# Designing a minibinder for a winged helix-turn-helix protein

The target is a winged helix-turn-helix domain-containing protein from Thermoplasmata.

Target sequence: MKKKGKTFVLGNTNLTEEVGTNAGKIWKTLNIWGELDLPNLAKLADLNDKELFTALGWLAREDKVESDPSLRKWRLK

Starting binder sequence: MSPEEALEEVVEMMQSLEGYLSPEVRKKVRELAELVEEVGAKTVVEMLRKKDREVINLVKNAFLEALDEVEKADKKAGEELLEKILEFLKKLRQ

Computed backbone of the complex, before any changes:
Amino acid sequence: MKKKGKTFVLGNTNLTEEVGTNAGKIWKTLNIWGELDLPNLAKLADLNDKELFTALGWLAREDKVESDPSLRKWRLK
Amino acid sequence: MSPEEALEEVVEMMQSLEGYLSPEVRKKVRELAELVEEVGAKTVVEMLRKKDREVINLVKNAFLEALDEVEKADKKAGEELLEKILEFLKKLRQ
């Protein structure tokens, strides 16, 4: 199967745990500091860009974060 | 290491790096250092945990502005400062 890529091989438990853990790091970081821009959020949550954006997507789907209109600054709802 | 000891280490490192800092950022670092000296690192940690907004903003601005200026002047020093900041945040979150 040529579609054994990351989606198939990752399985729900491994990917879910990783993204959930990273989302927790973002949530805790924003809970302390309030609003942060993306570069500082990545630094203080100790996440690279891929980890940051997938975990922000997770939190946004759960309606736990919001951004300013420019999408540069993020905070908890 | 305790969160208060980790905070003291970040402040001491920022003070040792004052040569990289603009006068404005140096003043913010000194204000944080003075607060820690006056009320104690344990008290500052407690204020952060209780979400005292003035203390949060003081620590946030000192950490981030110093980090930005140090990184631009000396990448290795910036990486070391970030590492200390991350150690503090890990302890602060418990």
């Amino acid at each position: 199967m040529k579609k054994k890529g990351k989606t198939f091989v990752l399985g729900n438990t491994n990917l879910t745990e990783e993204v959930g853990t990273n989302a927790g790091k973002i949530w805790k970081t924003l809970n302390i500091w309030g609003e942060l821009d993306l570069p500082n959020l990545a630094k203080l949550a100790d996440l690279n860009d891929k980890e940051l954006f997938t975990a922000l997507g997770w939190l946004a789907r759960e309606d736990k974060v919001e951004s300013d209109p420019s999408l540069r600054k993020w905070r908890l709802k | 290491m305790s969160p208060e000891e980790a905070l003291e280490e970040v402040v001491e490192m920022m003070q040792s790096l004052e040569g990289y800092l603009s006068p404005e950022v140096r003043k913010k670092v000194r204000e944080l250092a003075e607060l820690v000296e006056e009320v104690g690192a344990k008290t500052v940690v407690e204020m952060l945990r209780k979400k005292d907004r003035e203390v949060i903003n003081l620590v946030k601005n000192a950490f981030l502005e110093a980090l930005d200026e140090v990184e631009k002047a000396d990448k290795k020093a910036g990486e070391e400062l970030l590492e200390k900041i991350l150690e503090f945040l890990k302890k602060l979150r418990q």

All structures and binding effects described here come from computer prediction, not from laboratory measurement.

## Binder helices 4 and 5

What does Leu67→Trp do in the binder's helix 4?

Prediction: It greatly weakens binding. Leu67 only grazes target Lys43, and with tryptophan the model finds no reliable docking arrangement. The large ring may not fit here.

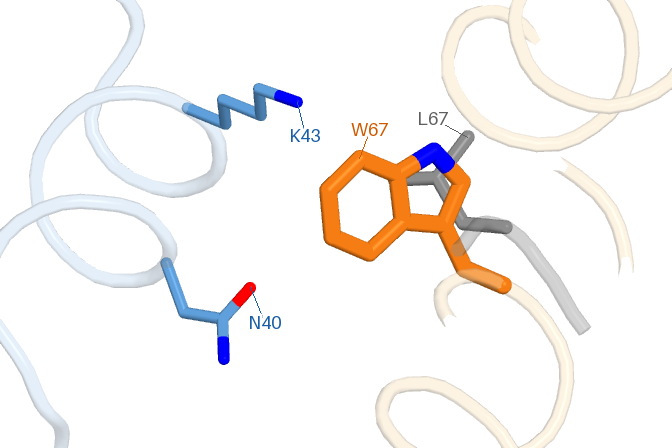
Leu67→Trp near target Asn40 and Lys43, with the old side chain gray, the new one orange and target residues blue. The close-ups each come from a single predicted structure, whose polar contacts are dashed; the description keeps to bonds found in a majority of the models.

How does Phe63→Tyr, in the same helix, fare?

Prediction: Binding is essentially unchanged. Tyrosine rests against target Trp33, which phenylalanine only brushes, but the added contact brings no clear benefit.

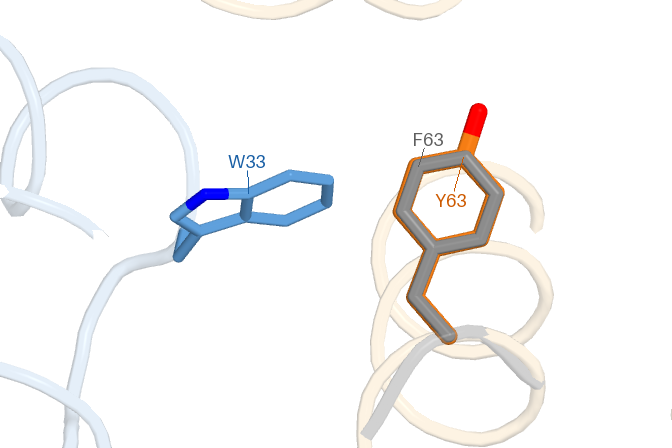
Phe63→Tyr beside target Trp33.

What follows from Arg93→Met, at the end of helix 5?

Prediction: The substitution strengthens binding. Both side chains lie against target Lys28 and Ile32. Methionine plausibly suits them better because it offers a nonpolar surface without bringing a positive charge near the lysine. This mutant becomes the parent sequence, on which further substitutions are made.

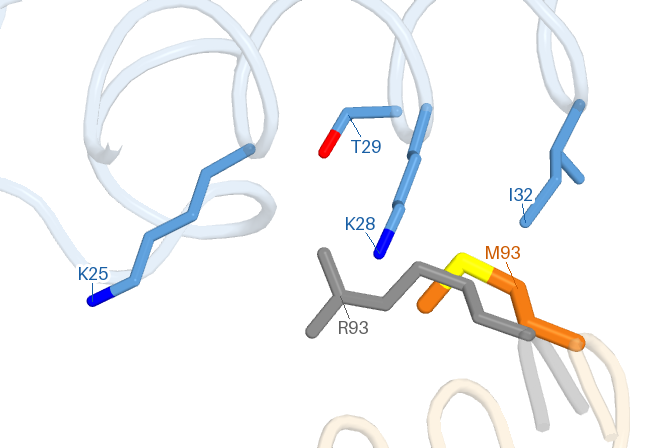
Arg93→Met with target Lys25, Lys28, Thr29 and Ile32.

What about Phe63→Gln?

Prediction: Binding weakens. Like phenylalanine, glutamine makes only glancing contact with target Trp33. Since tyrosine is tolerated, an aromatic ring may matter here, perhaps by supporting the binder's own packing.

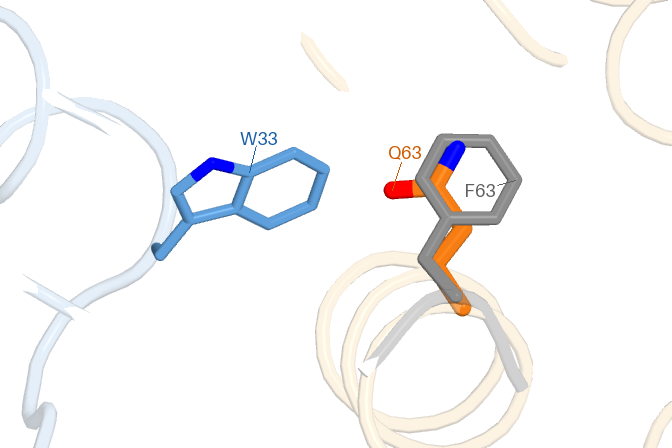
Phe63→Gln beside target Trp33.

What is the effect of Leu64→Arg in helix 4?

Prediction: Binding is much weaker. Leucine nestles against target Asn40 and Leu44, whereas the arginine mutant has no dependable bound position. A long, charged side chain probably suits this partly nonpolar patch poorly.

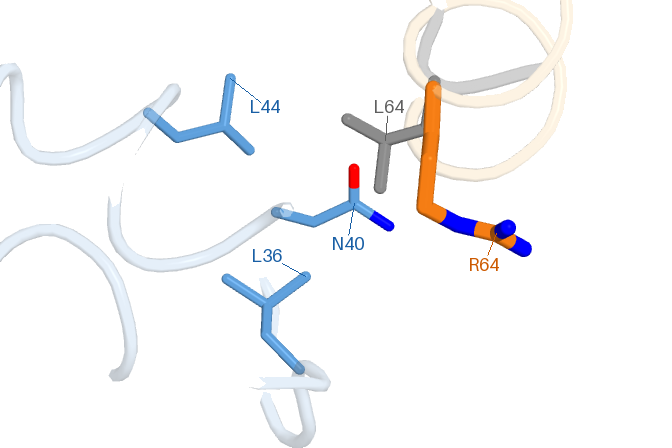
Leu64→Arg, laid onto the earlier design's pose, with target Leu36, Asn40 and Leu44.

## Around target Asn31, Ile32 and Trp33

What happens with Lys51→Tyr, in a binder loop?

Prediction: It weakens binding. Lysine hydrogen-bonds to both the side chain and backbone of target Asn31. Tyrosine keeps the side-chain bond and leans on Asn31 and Ile32, but the backbone bond goes, as does binder Leu92's contact with target Ile32.

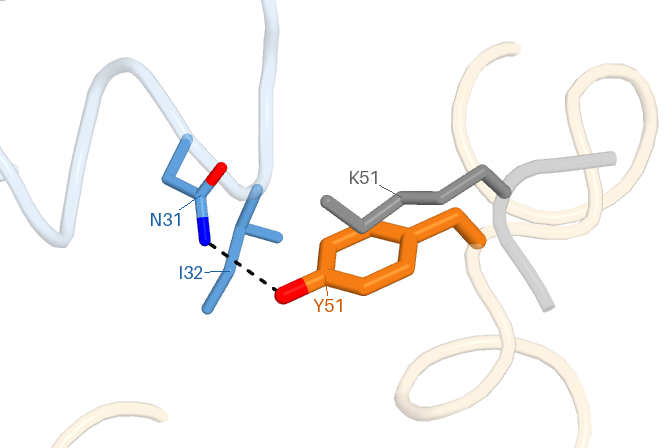
Lys51→Tyr with target Asn31 and Ile32.

Does Ile56→Val, in helix 4, make a difference?

Prediction: Yes, it strengthens binding. Either residue sits against target Trp33, and binder Lys51 now also packs against target Asn31. The smaller side chain may let the surfaces settle closer together. Val56 joins the parent sequence.

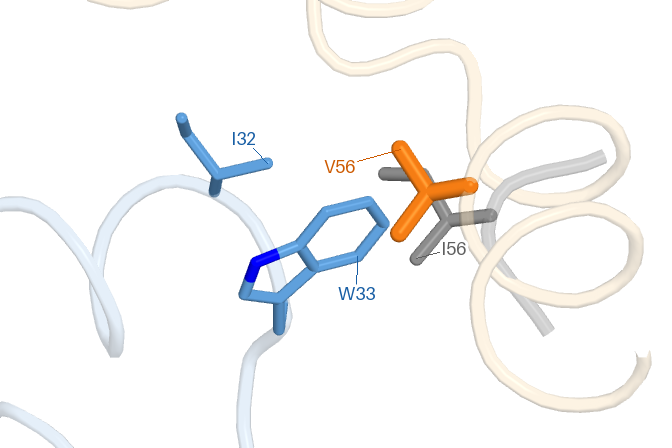
Ile56→Val with target Ile32 and Trp33.

How does Lys51→Tyr behave with Val56 present?

Prediction: It weakens binding sharply. Both residues hydrogen-bond to and pack against target Asn31, and tyrosine also reaches Ile32, so the contacts do not explain the drop. The two results together suggest that flexible, charged lysine suits this loop better than a rigid ring.

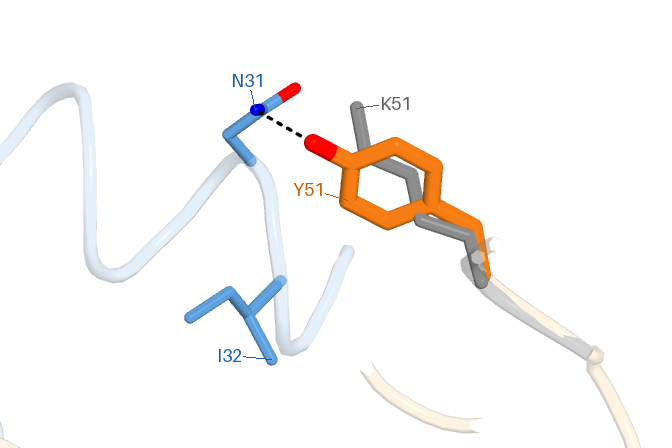
Lys51→Tyr in the Val56 design, with target Asn31 and Ile32.

What does Lys60→Met do in helix 4?

Prediction: Binding is greatly weakened, and no convincing complex emerges. Lysine lies along target Trp33 and hydrogen-bonds to the backbones of Trp33 and Glu35. Methionine has similar reach but no amino group to donate those bonds, a likely cause.

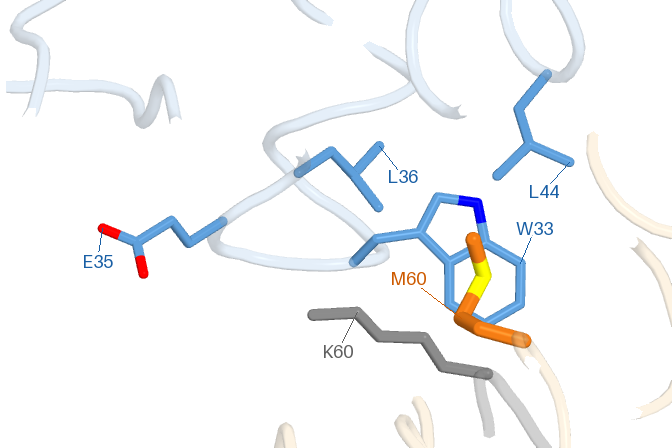
Lys60→Met with target Trp33, Glu35, Leu36 and Leu44.

And Leu48→Asp, in helix 3?

Prediction: This substitution severely weakens binding. Leucine scarcely meets target Trp33, yet with aspartate the binder's placement becomes uncertain. A charge here may disrupt nonpolar packing within the binder or at the interface's edge.

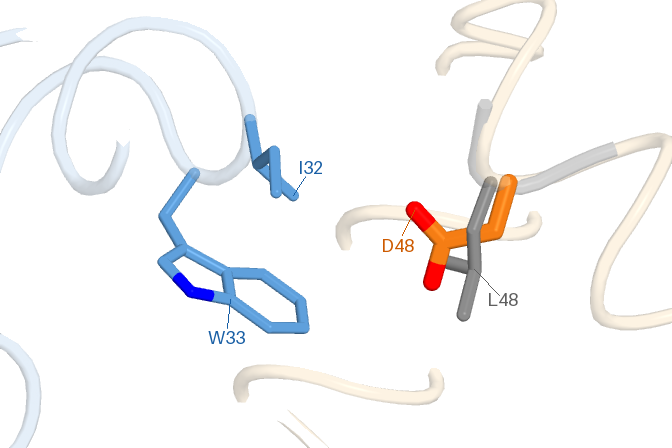
Leu48→Asp, laid onto the earlier design's pose, with target Ile32 and Trp33.

## Helix 5 and the region of target Lys43 and Leu44

What comes of Leu89→His in helix 5?

Prediction: Binding strengthens. Leucine simply packs against target Trp33 and Leu44. Histidine rests on target Thr29 and hydrogen-bonds to Thr29, Trp33 and the Leu44 backbone, so its ring seems to satisfy polar groups that leucine cannot. Binder Phe88 and Leu92 also gain contact with target Trp33, and binder Lys51 bonds to the target's Asn31 backbone. His89 is carried forward.

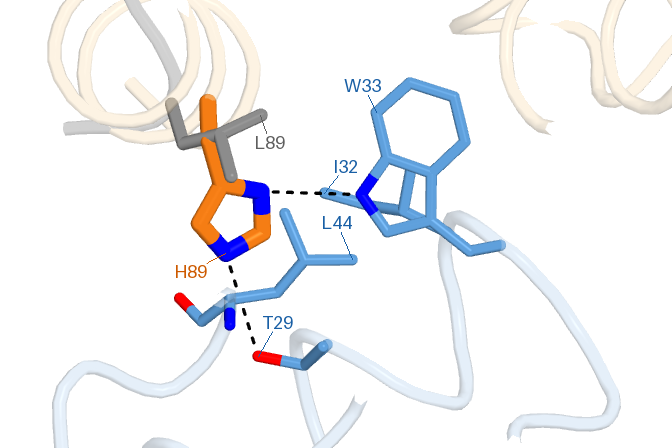
Leu89→His with target Thr29, Ile32, Trp33 and Leu44.

How does Glu71→Arg, in helix 4, affect the complex?

Prediction: It weakens binding. Glutamate forms a salt bridge with target Lys43, while arginine puts a second positive charge there, probably causing repulsion. Binder Lys51 also loses its bond to the target's Asn31 backbone.

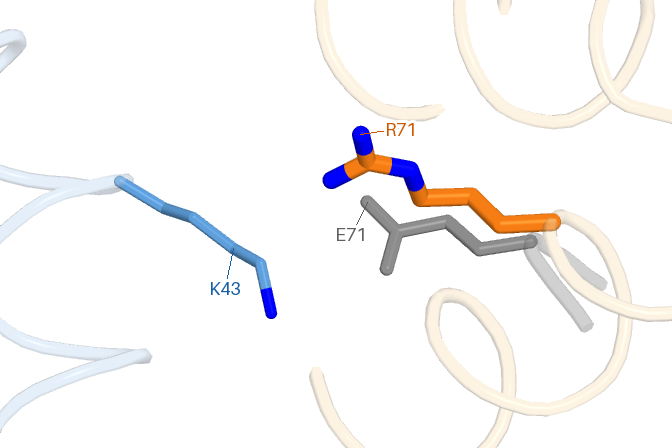
Glu71→Arg beside target Lys43.

Does Leu92→Ile, in helix 5, matter?

Prediction: Binding stays about level. Isoleucine keeps leucine's contact with target Ile32 but loses that with Trp33. Binder Phe63 now meets that tryptophan, which may compensate.

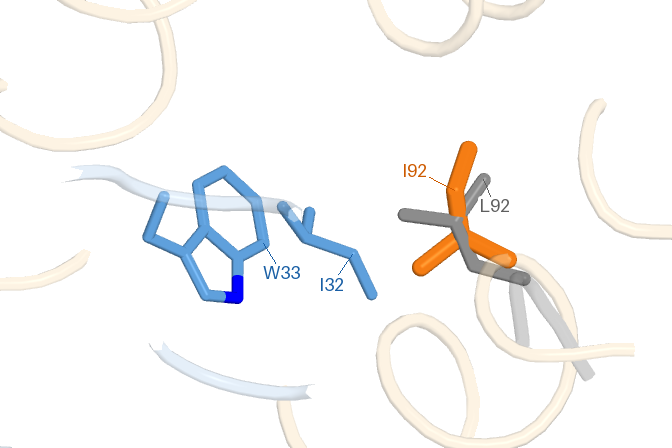
Leu92→Ile with target Ile32 and Trp33.

What does the helix 5 pair Leu82→Tyr/Met93→Trp do?

Prediction: It leaves binding much as it is. Leu82 hardly reaches target Lys43, whereas tyrosine packs against it and hydrogen-bonds to its backbone. Trp93 keeps methionine's contact with target Lys28 but trades Ile32 for Lys25. The two effects cannot be separated, and neither substitution is kept.

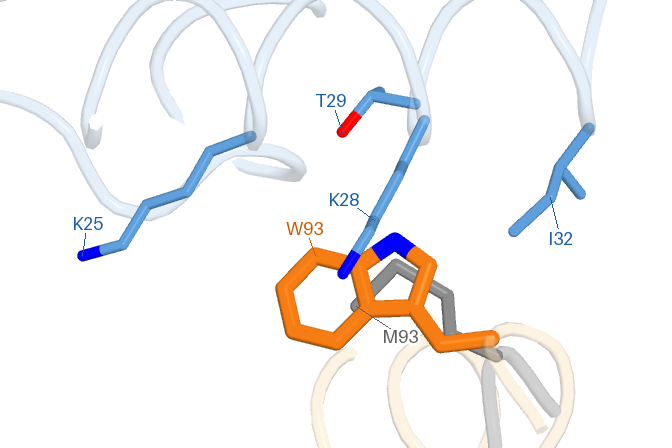
Met93→Trp with target Lys25, Lys28, Thr29 and Ile32.

What about Ile85→Gln, in the same helix?

Prediction: Binding is weakened. Isoleucine lightly touches target Leu44, and glutamine makes no lasting target contact. Binder His89 gains packing against target Trp33, but binder Lys51 loses its bond to the target's Asn31 backbone. A nonpolar residue may be needed to keep helix 5 seated.

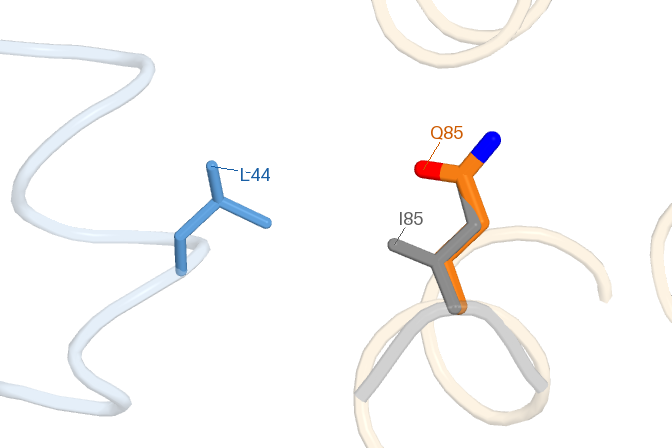
Ile85→Gln near target Leu44.

## The Trp33 region and binder helices 2 to 4

How does Lys60→Tyr fare in helix 4?

Prediction: It greatly weakens binding, leaving no trustworthy docked structure. In the parent sequence, lysine packs against target Trp33 and Leu36 and bonds to the Trp33 and Glu35 backbones. Neither methionine nor tyrosine replaces it, which points to a need for its charged hydrogen-bond donor.

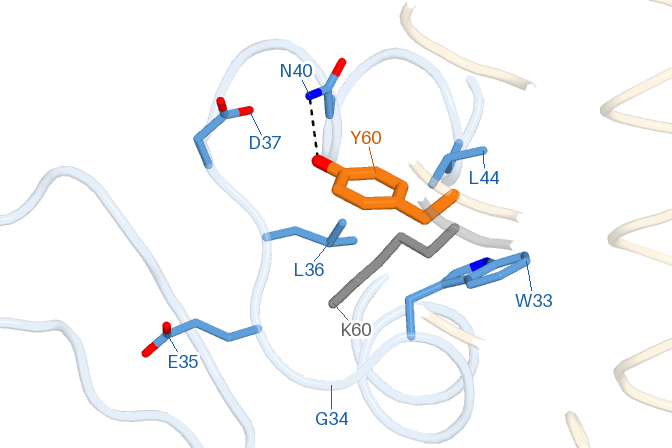
Lys60→Tyr with target Trp33, Gly34, Glu35, Leu36, Asp37, Asn40 and Leu44.

What results from Glu34→Arg/Leu48→Ile, in helices 2 and 3?

Prediction: Together they strengthen binding. Binder position 34 has no persistent target contact before or after, and position 48, still nonpolar, shifts its faint contact from target Trp33 to Ile32. Binder Lys51 stops packing against target Asn31, and binder Met93 against target Ile32. These contacts do not account for the gain, and neither substitution can be credited alone. Both are kept.

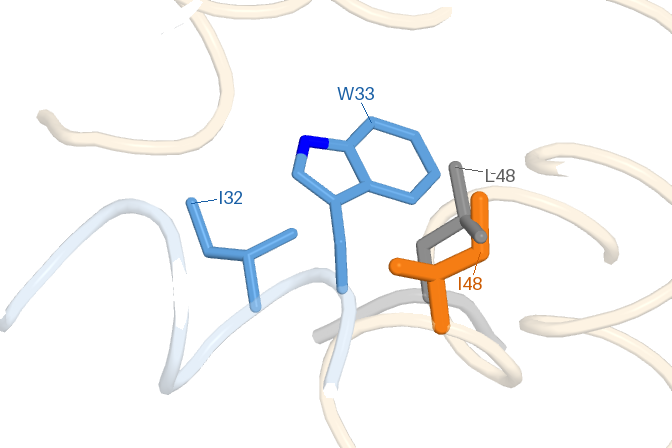
Leu48→Ile with target Ile32 and Trp33.

## What the target wants from a binder

The best design carries Glu34→Arg/Leu48→Ile/Ile56→Val/Leu89→His/Arg93→Met. It is predicted to bind far more strongly than the starting sequence, with a confidently modelled interface.

Final binder sequence: MSPEEALEEVVEMMQSLEGYLSPEVRKKVRELARLVEEVGAKTVVEMIRKKDREVVNLVKNAFLEALDEVEKADKKAGEELLEKILEFHKKLMQ

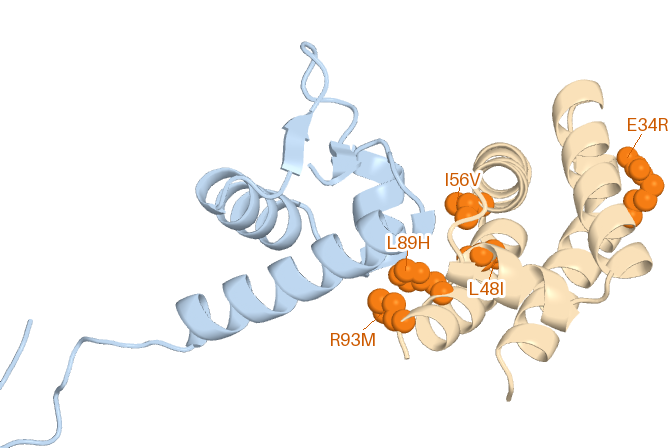
The final complex, with the target pale blue, the binder pale orange and side chains that differ from the start as orange spheres.

The predictions favor a nonpolar surround for target Trp33, supplied by binder Val56, Val59, Phe88 and Leu92, with valine preferred to isoleucine at 56. Beside it, binder Leu64 meets target Asn40, binder Leu86 meets target Leu44, and uncharged binder Met93 rests on target Lys28.

They also favor well-placed polar partners. Binder Lys60 bonds to the target's Trp33 and Glu35 backbones, and binder Lys51 to target Asn31. Binder His89 links target Thr29, Trp33 and Leu44, while binder Glu71 pairs with target Lys43. Behind these contacts, the binder does best with an aromatic ring at 63 and nonpolar side chains at 48 and 85.

The changes to avoid in the binder, according to the predictions, are replacing Lys60, putting tyrosine at 51 or tryptophan at 67, introducing charge at 48 or 64, placing glutamine at 63 or 85, and turning 71 positive. Extra contacts alone do not ensure stronger predicted binding, as the tyrosines at 51 and 63 show.